The starting design was a 118-residue nanobody against an anti-sigma factor antagonist from Eubacteriales.

Target: MLDINMKENGKELTVELKGELNVGTSPELEQALKGKLEEVDKLIFDLSGLEYISSAGLRVLLFSHQTVSKNGTMIIRNLTDEVKDIFEVTGFSDAMNIE

Starting design: EVQLVESGGGLVQPGGSLRLSCAASDYTFSDDLVGWYRQAPGKGREFVAAIFVDDFTGYADSVKGRFTISRDNSKNTVYLQMNSLRAEDTAVYYCAAIKGVNTVKFYWGQGTQVTVSS

The two are predicted to dock like this:
Amino acid sequence: MLDINMKENGKELTVELKGELNVGTSPELEQALKGKLEEVDKLIFDLSGLEYISSAGLRVLLFSHQTVSKNGTMIIRNLTDEVKDIFEVTGFSDAMNIE
Amino acid sequence: EVQLVESGGGLVQPGGSLRLSCAASDYTFSDDLVGWYRQAPGKGREFVAAIFVDDFTGYADSVKGRFTISRDNSKNTVYLQMNSLRAEDTAVYYCAAIKGVNTVKFYWGQGTQVTVSS
């Protein structure tokens, strides 16, 4: 189960995720982001409600980072302890901008 | 027990190329995220490149455009083609297979040394 809340402010997009980002829910996030990543110069993922992330979820975040980095910046905020551990062990905490 | 074995490291001059290979025993790469990582003396291990099950790839900014990760499922092998090597690329390079269902599970190799020196 994944709840996605998106807030647009000019060229800034904030995406709040609650629940789990896995193989079953990652398509929902991909669909919600479709067509939006190339329009922004700042993308913020607020992951305060994200309890779990799988490799499918990491793929979506990495794709988002690479797409936005062509003309902007992606920031990840408010990692839960479990998701933070996953980012650290995968090395993605060094590959992405985490606050 | 799953074992990942890196090969292809060596001594190379700046501007040169190397191709690293990562082969697995008792494990099949085709359904996993596979990554290359590196560690220079006295530093932490850093991400280099990753390839996902659908062949989507990602790279650290420091190697983008110079390194290419690829996979050959018929050989159960993942490669890292390293071009335009620089002194700062000197490190032990590790491959890792990463599987996450309920927890992220890593299988690491023992590493292969890459030295870029004139």

All structures here were predicted, and the binding outcomes were computed from them rather than measured. Numbering runs sequentially along each chain, not by an antibody scheme.

The nanobody sat across a mostly helical surface. In CDR2, F52 lay against target L58, R59, L62 and F92, and F56 against target R59, L62 and F63. Binder D54 formed a salt bridge with target R59, and the backbone of binder T57 hydrogen-bonded to target Q66. Framework Y37 bonded to the backbone of target T90, while framework F47 covered target G91, F92 and A95. In CDR3, the V101 and N102 backbones bonded to target Y52, V104 touched target I86, and F106 rested on target V89 and T90.

Each mutant was made from and compared with the baseline, the best design up to that point.

## F52G/G58D

Grafting F52G/G58D onto the baseline greatly loosened its predicted grip on the target. The mutant could not be placed reliably. Glycine removed a ring that had lain against target L58, R59, L62 and F92, while aspartate added charge where binder G58 had grazed target L62 and Q66. Either could have spoiled this largely nonpolar contact.

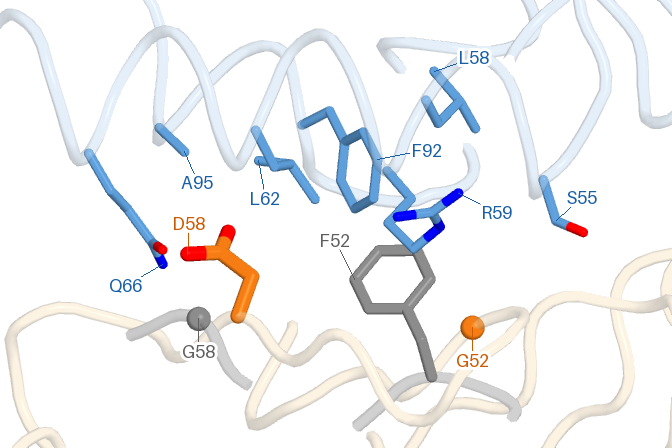
F52G/G58D with target S55, L58, R59, L62, Q66, F92 and A95, showing old side chains in gray, new ones in orange and target residues in blue. Each close-up shows one of several predicted models, with close polar atoms joined by dashes; the text counts only contacts that most of the models share.

## D54W/F56L

The computed effect of D54W/F56L on binding was severely detrimental. No dependable pose emerged. Tryptophan could not replace the salt bridge to target R59, and leucine offered less surface than the ring that had spanned target R59, L62 and F63. Both losses may have mattered.

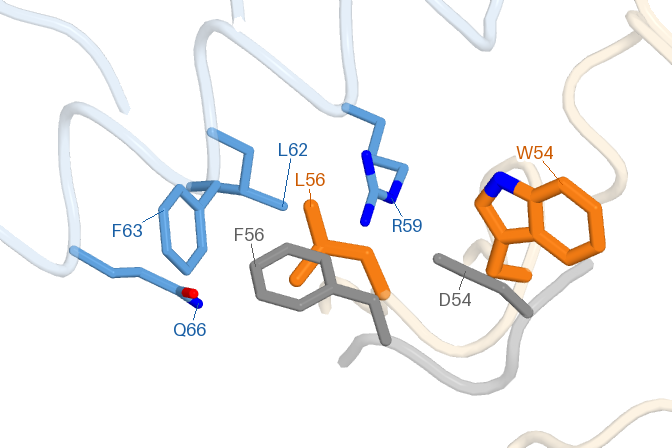
D54W/F56L with target R59, L62, F63 and Q66.

## V53D/G100D

Versus the baseline, V53D/G100D was predicted to be the stronger binder. Neither aspartate held a steady contact, though binder G100 had brushed target Y52, S54 and S55. Binder V101 gained packing against target S54, L58 and I86, while a few contacts lapsed, including binder V104 with target I86. The benefit may have come indirectly, from how CDR3 settled. Both swaps were carried forward.

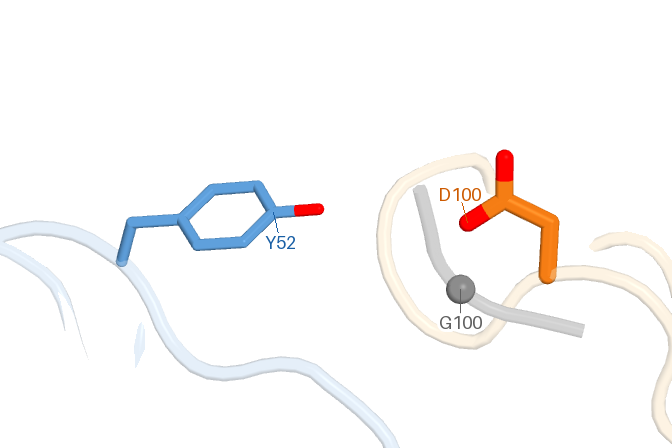
G100D with target Y52.

## L33V/N102R

L33V/N102R likely left complex formation about unaffected in the model. Binder residue 33 only grazed target S55 either way. Binder N102 had packed and bonded with target Y52 and bonded to the target I53 backbone; arginine offered just a backbone bond to that tyrosine. Binder V101 lost packing too, perhaps offset by a new bond from the binder F47 backbone to target D94. Neither swap was kept.

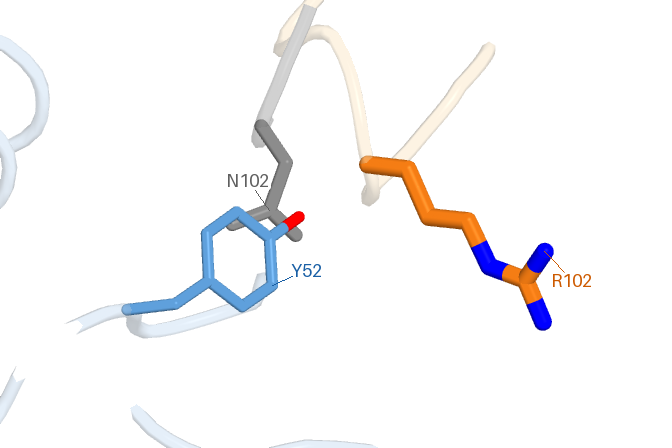
N102R with target Y52, the old binder overlaid on the new pose.

## D32Y/T103G

Adding D32Y/T103G to the baseline loosened its modelled grip. Binder residue 32 had no steady contact before or after, and the new glycine came just within reach of target Y52. Binder D100 picked up target S54 and S55, but binder V101 left target S54, L58 and I86. Glycine's flexibility may have let CDR3 trade nonpolar packing for less useful polar contacts.

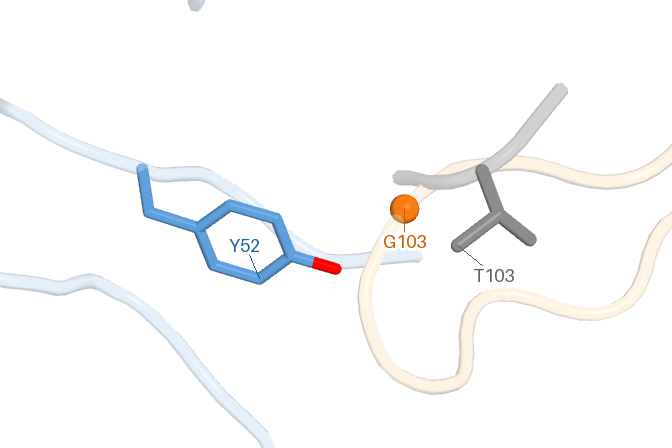
T103G with target Y52.

## F56I/T103G

The predicted effect of F56I/T103G on binding was detrimental. Isoleucine kept target R59 and F63 but lost target L62, consistent with its shorter reach. Binder G103 again skimmed target Y52, and binder V101 again withdrew from target S54 and L58. The repeat suggested that glycine rearranged the loop, though its cost could not be separated from that of F56I.

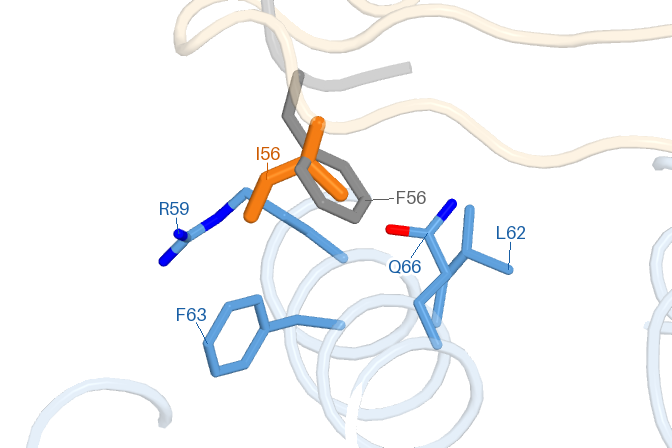
F56I with target R59, L62, F63 and Q66.

## F52A/F106I

Against the baseline, F52A/F106I was computed to be the weaker binder. Alanine retained target R59 but could not reach target L62 or F92, whereas binder I106 still met target V89 and T90. The pose shifted, and binder F47 and A50 lost packing on target G91 and F92, respectively. Uncovering the hydrophobic patch was a plausible cause.

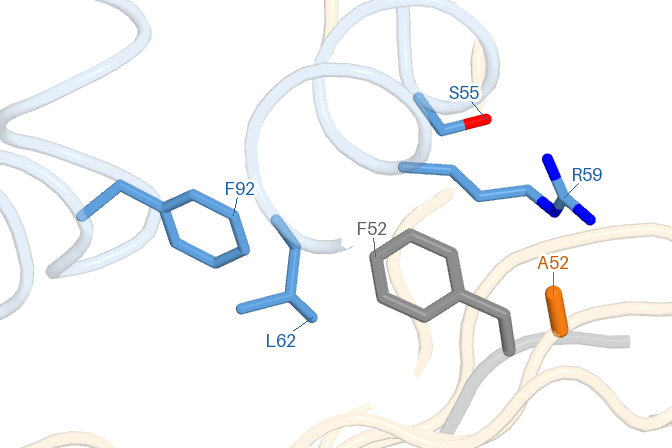
F52A with target S55, R59, L62 and F92.

## Y59R/V104M

Y59R/V104M was predicted to favor complex formation. Binder Y59 had only brushed target Q66 and A95; as arginine, it bonded to target Q66 through its backbone. The longer methionine kept valine's contact with target V89 and added target D85, and binder D61 gained a hydrogen bond to target H65. Gains in either loop could have helped, and both swaps entered the baseline.

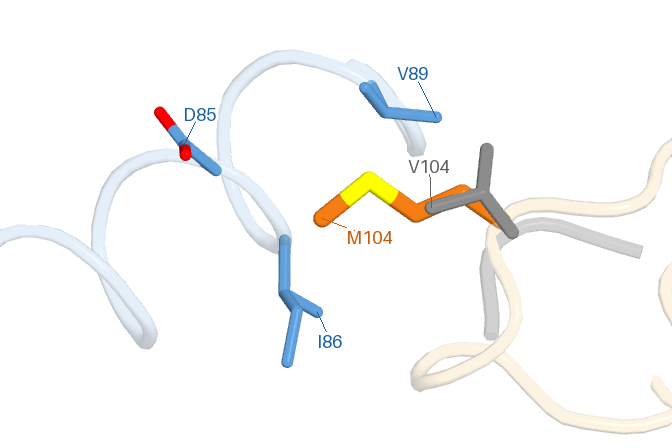
V104M with target D85, I86 and V89.

## F52K/F56N

Grafting F52K/F56N onto the baseline sharply weakened its expected hold on the target. No trustworthy placement was found. The two rings had together covered target R59, L62, F63 and F92. Polar replacements presumably suited that greasy surface poorly, and lysine may also have been repelled by target R59.

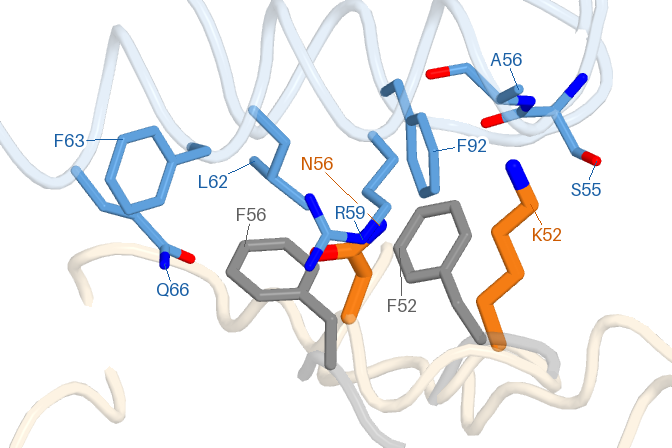
F52K/F56N overlaid on the earlier design's pose, with target S55, A56, R59, L62, F63, Q66 and F92.

## F56I/R59Y

The modelled effect of F56I/R59Y on binding was unfavorable. Isoleucine reached the same target residues as the ring had. Restoring tyrosine left only glancing contact with target D94 and A95 in place of the bond to target Q66. Binder D61 also lost target H65, and binder M104 lost target D85, so the decline may have reflected the undoing of earlier gains.

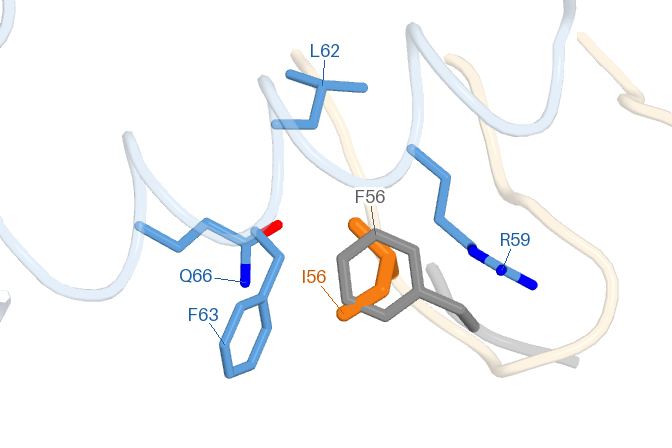
F56I with target R59, L62, F63 and Q66.

## F56I/N102G

Versus the baseline, F56I/N102G was predicted to be a much weaker binder. Isoleucine held target R59 but not L62 or F63. Glycine gave up asparagine's hydrogen bonds to target Y52 and I53, leaving only faint contacts. The bonds from binder R59 and D61 to target Q66 and H65 also disappeared. Weakening two loops at once may explain the size of the drop.

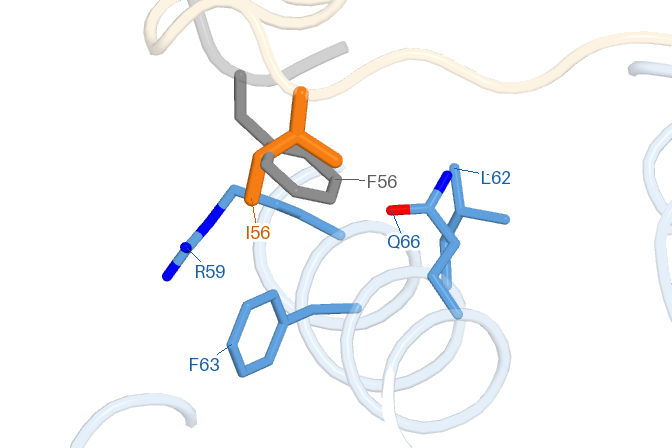
F56I beside target R59, L62, F63 and Q66.

## D32Y/M104L

D32Y/M104L likely favored complex formation, according to the prediction. Leucine kept target D85 and V89 and added target I86, suggesting that its branched end fitted this helix well. Binder F52 regained target L58, and binder R59 added a side-chain bond to target Q66. Binder residue 32 still made no steady contact, although an indirect contribution remained possible. Both swaps were kept.

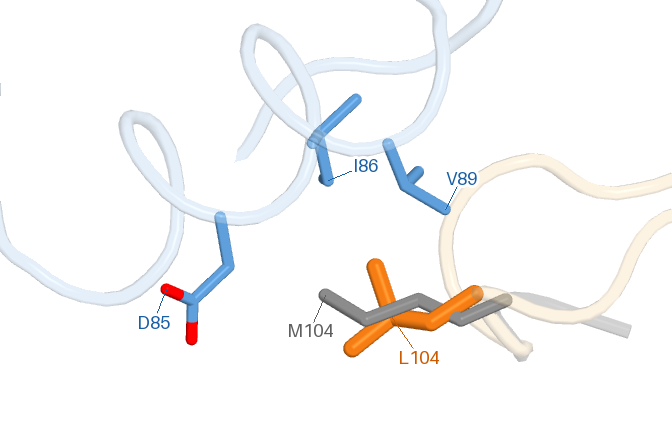
M104L with target D85, I86 and V89.

## L33I/R59Y

Putting L33I/R59Y into the baseline greatly loosened its computed grip. Binder L33 had by now settled against target F92, whereas isoleucine, which branches nearer the backbone, merely grazed target S55. Tyrosine retained the backbone bond to target Q66 but not the side-chain bond. Binder F52 also lost target S55 and L58, so several small losses may have added up.

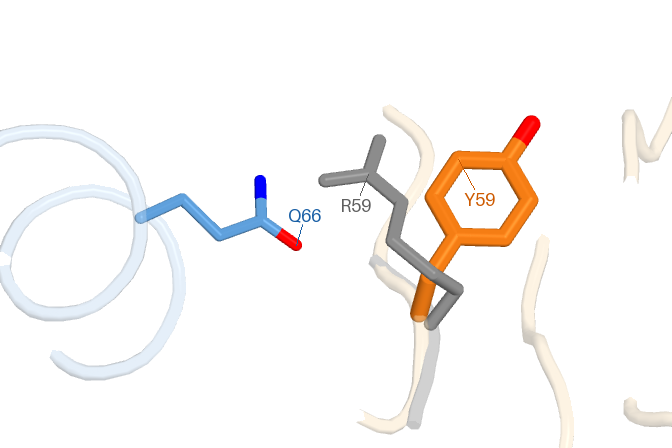
Binder R59Y with target Q66.

## N102G/F106V

The expected effect of N102G/F106V on binding was detrimental. Glycine lost the hydrogen bonds to target Y52 and I53, and valine reached target V89 but no longer T90. New contacts, including binder I98 with target T90, apparently did not make up for trimming these two CDR3 side chains.

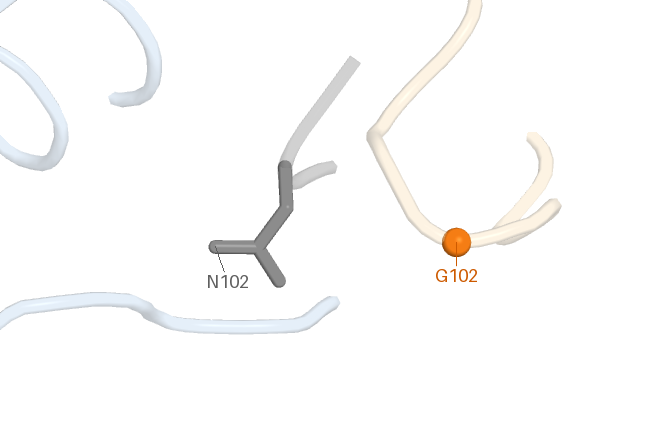
N102G, with the old binder overlaid on the new pose and no target residue near enough to draw.

## G58L/F106I

Compared with the baseline, G58L/F106I was modelled as by far the weaker binder. Leucine packed against target L62, F92 and A95, where glycine had made little contact, but isoleucine lost target T90. Framework Y37 also lost its bond and packing with target T90, and framework F47 left target F92. The added bulk may have displaced these framework contacts.

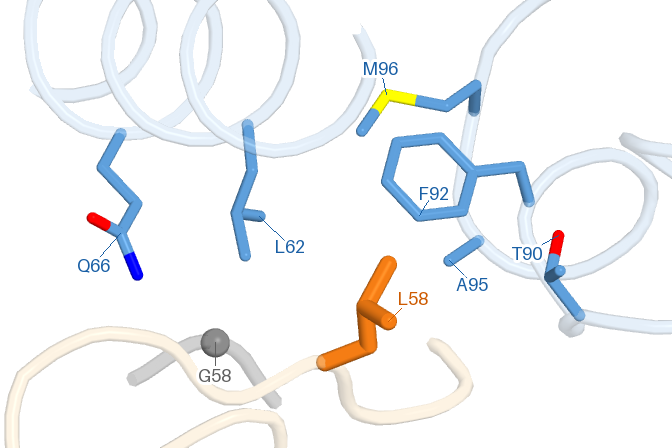
G58L with target L62, Q66, T90, F92, A95 and M96.

## L33I/F56I

L33I/F56I was predicted to strongly disfavor complex formation. Binder residue 33 went from packing against target F92 to skimming it, while binder I56 kept the ring's partners. Binder R59 lost both bonds to target Q66, and binder N102 lost its bond to target I53. New bonds to target S55 and D94 seemingly did not compensate.

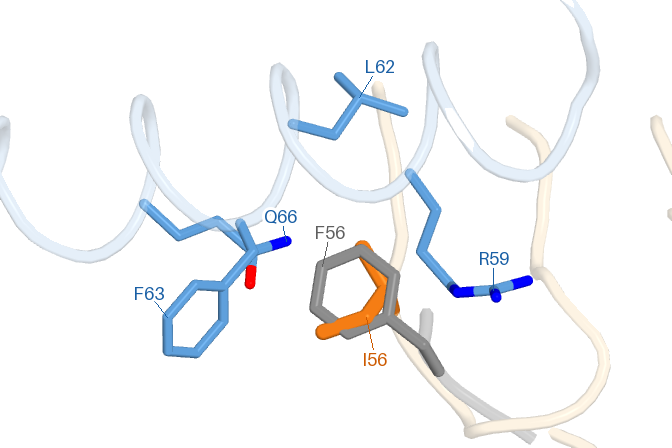
F56I with target R59, L62, F63 and Q66.

## F52A/G58L

Grafting F52A/G58L onto the baseline left its predicted grip far looser. Alanine kept only target R59, giving up target S55, L58, L62 and F92. The new leucine covered target L62, F92, A95 and M96, but binder R59 lost its bonds to target Q66. Hydrophobic bulk supplied from another position appeared to be no substitute for the ring.

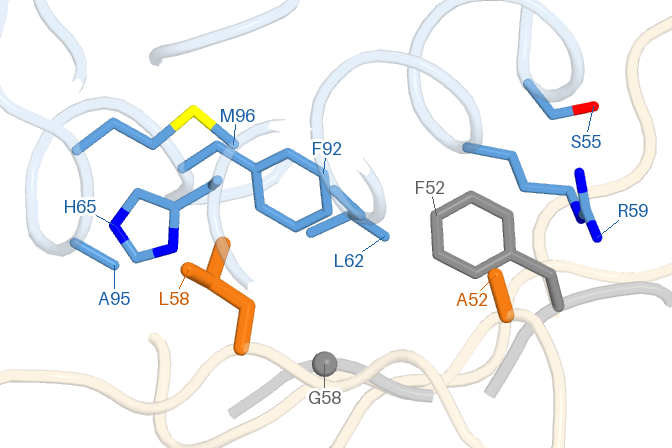
F52A/G58L with target S55, R59, L62, H65, F92, A95 and M96.

## F52A/R59Y

The computed effect of F52A/R59Y on binding was strongly detrimental. With no reliable pose, the new contacts were unknown. The swaps removed both the ring spanning target S55, L58, R59, L62 and F92 and the side chain bonded to target Q66, plausibly leaving CDR2 too little to hold on with.

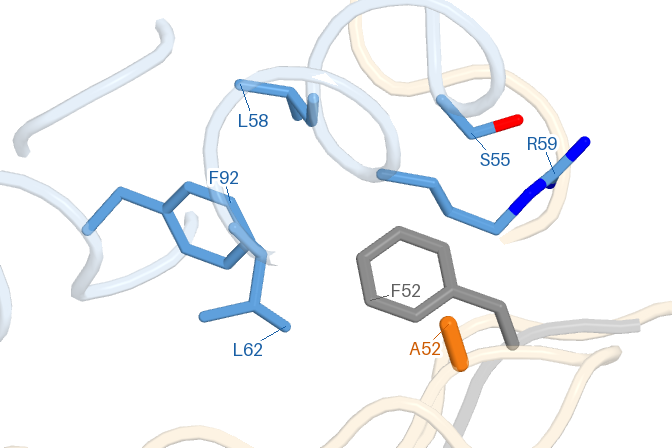
F52A with target S55, L58, R59, L62 and F92.

## The resulting design

The best design was the D32Y/M104L mutant, which differed from the start by D32Y/V53D/Y59R/G100D/V104L. It was predicted to bind far better than the starting design, with a confidently modelled interface.

Final design: EVQLVESGGGLVQPGGSLRLSCAASDYTFSDYLVGWYRQAPGKGREFVAAIFDDDFTGRADSVKGRFTISRDNSKNTVYLQMNSLRAEDTAVYYCAAIKDVNTLKFYWGQGTQVTVSS

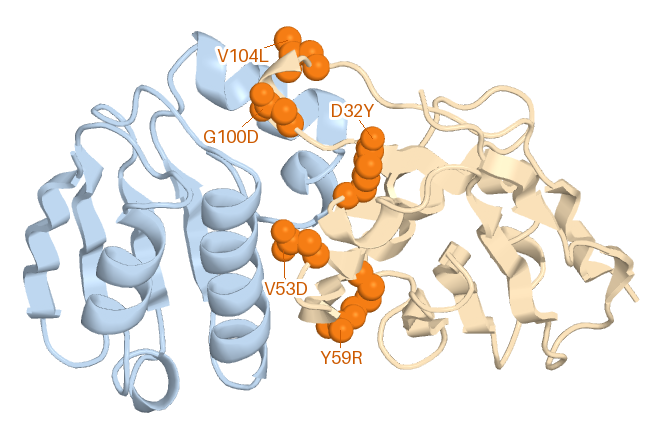
The final complex, with the target in pale blue, the binder in pale orange and side chains that differ from the start as orange spheres.

Because swaps came in pairs, preferences at single positions remained inferences. The predictions favored aromatic rings at binder 52 and 56 over the target patch of L58, L62, F63 and F92, flanked by binder D54 pairing with target R59 and binder R59 bonding to target Q66. Binder L33, Y37, F47 and F106 covered the target stretch from V89 to A95. In CDR3, the favored set was a nonpolar V101, a hydrogen-bonding N102 facing target Y52 and I53 (arginine seemed tolerated), and leucine at 104 against target D85, I86 and V89. Binder Y32, D53 and D100 came with improvements but made no steady contacts.

The predictions argued against small or polar residues at binder 52, replacing the rings at binder 56 or 106, and losing the binder D54 salt bridge. They also disfavored mutants with bulk or charge at binder 58, isoleucine at binder 33 (though valine seemed tolerated earlier), or glycine at binder 102 or 103.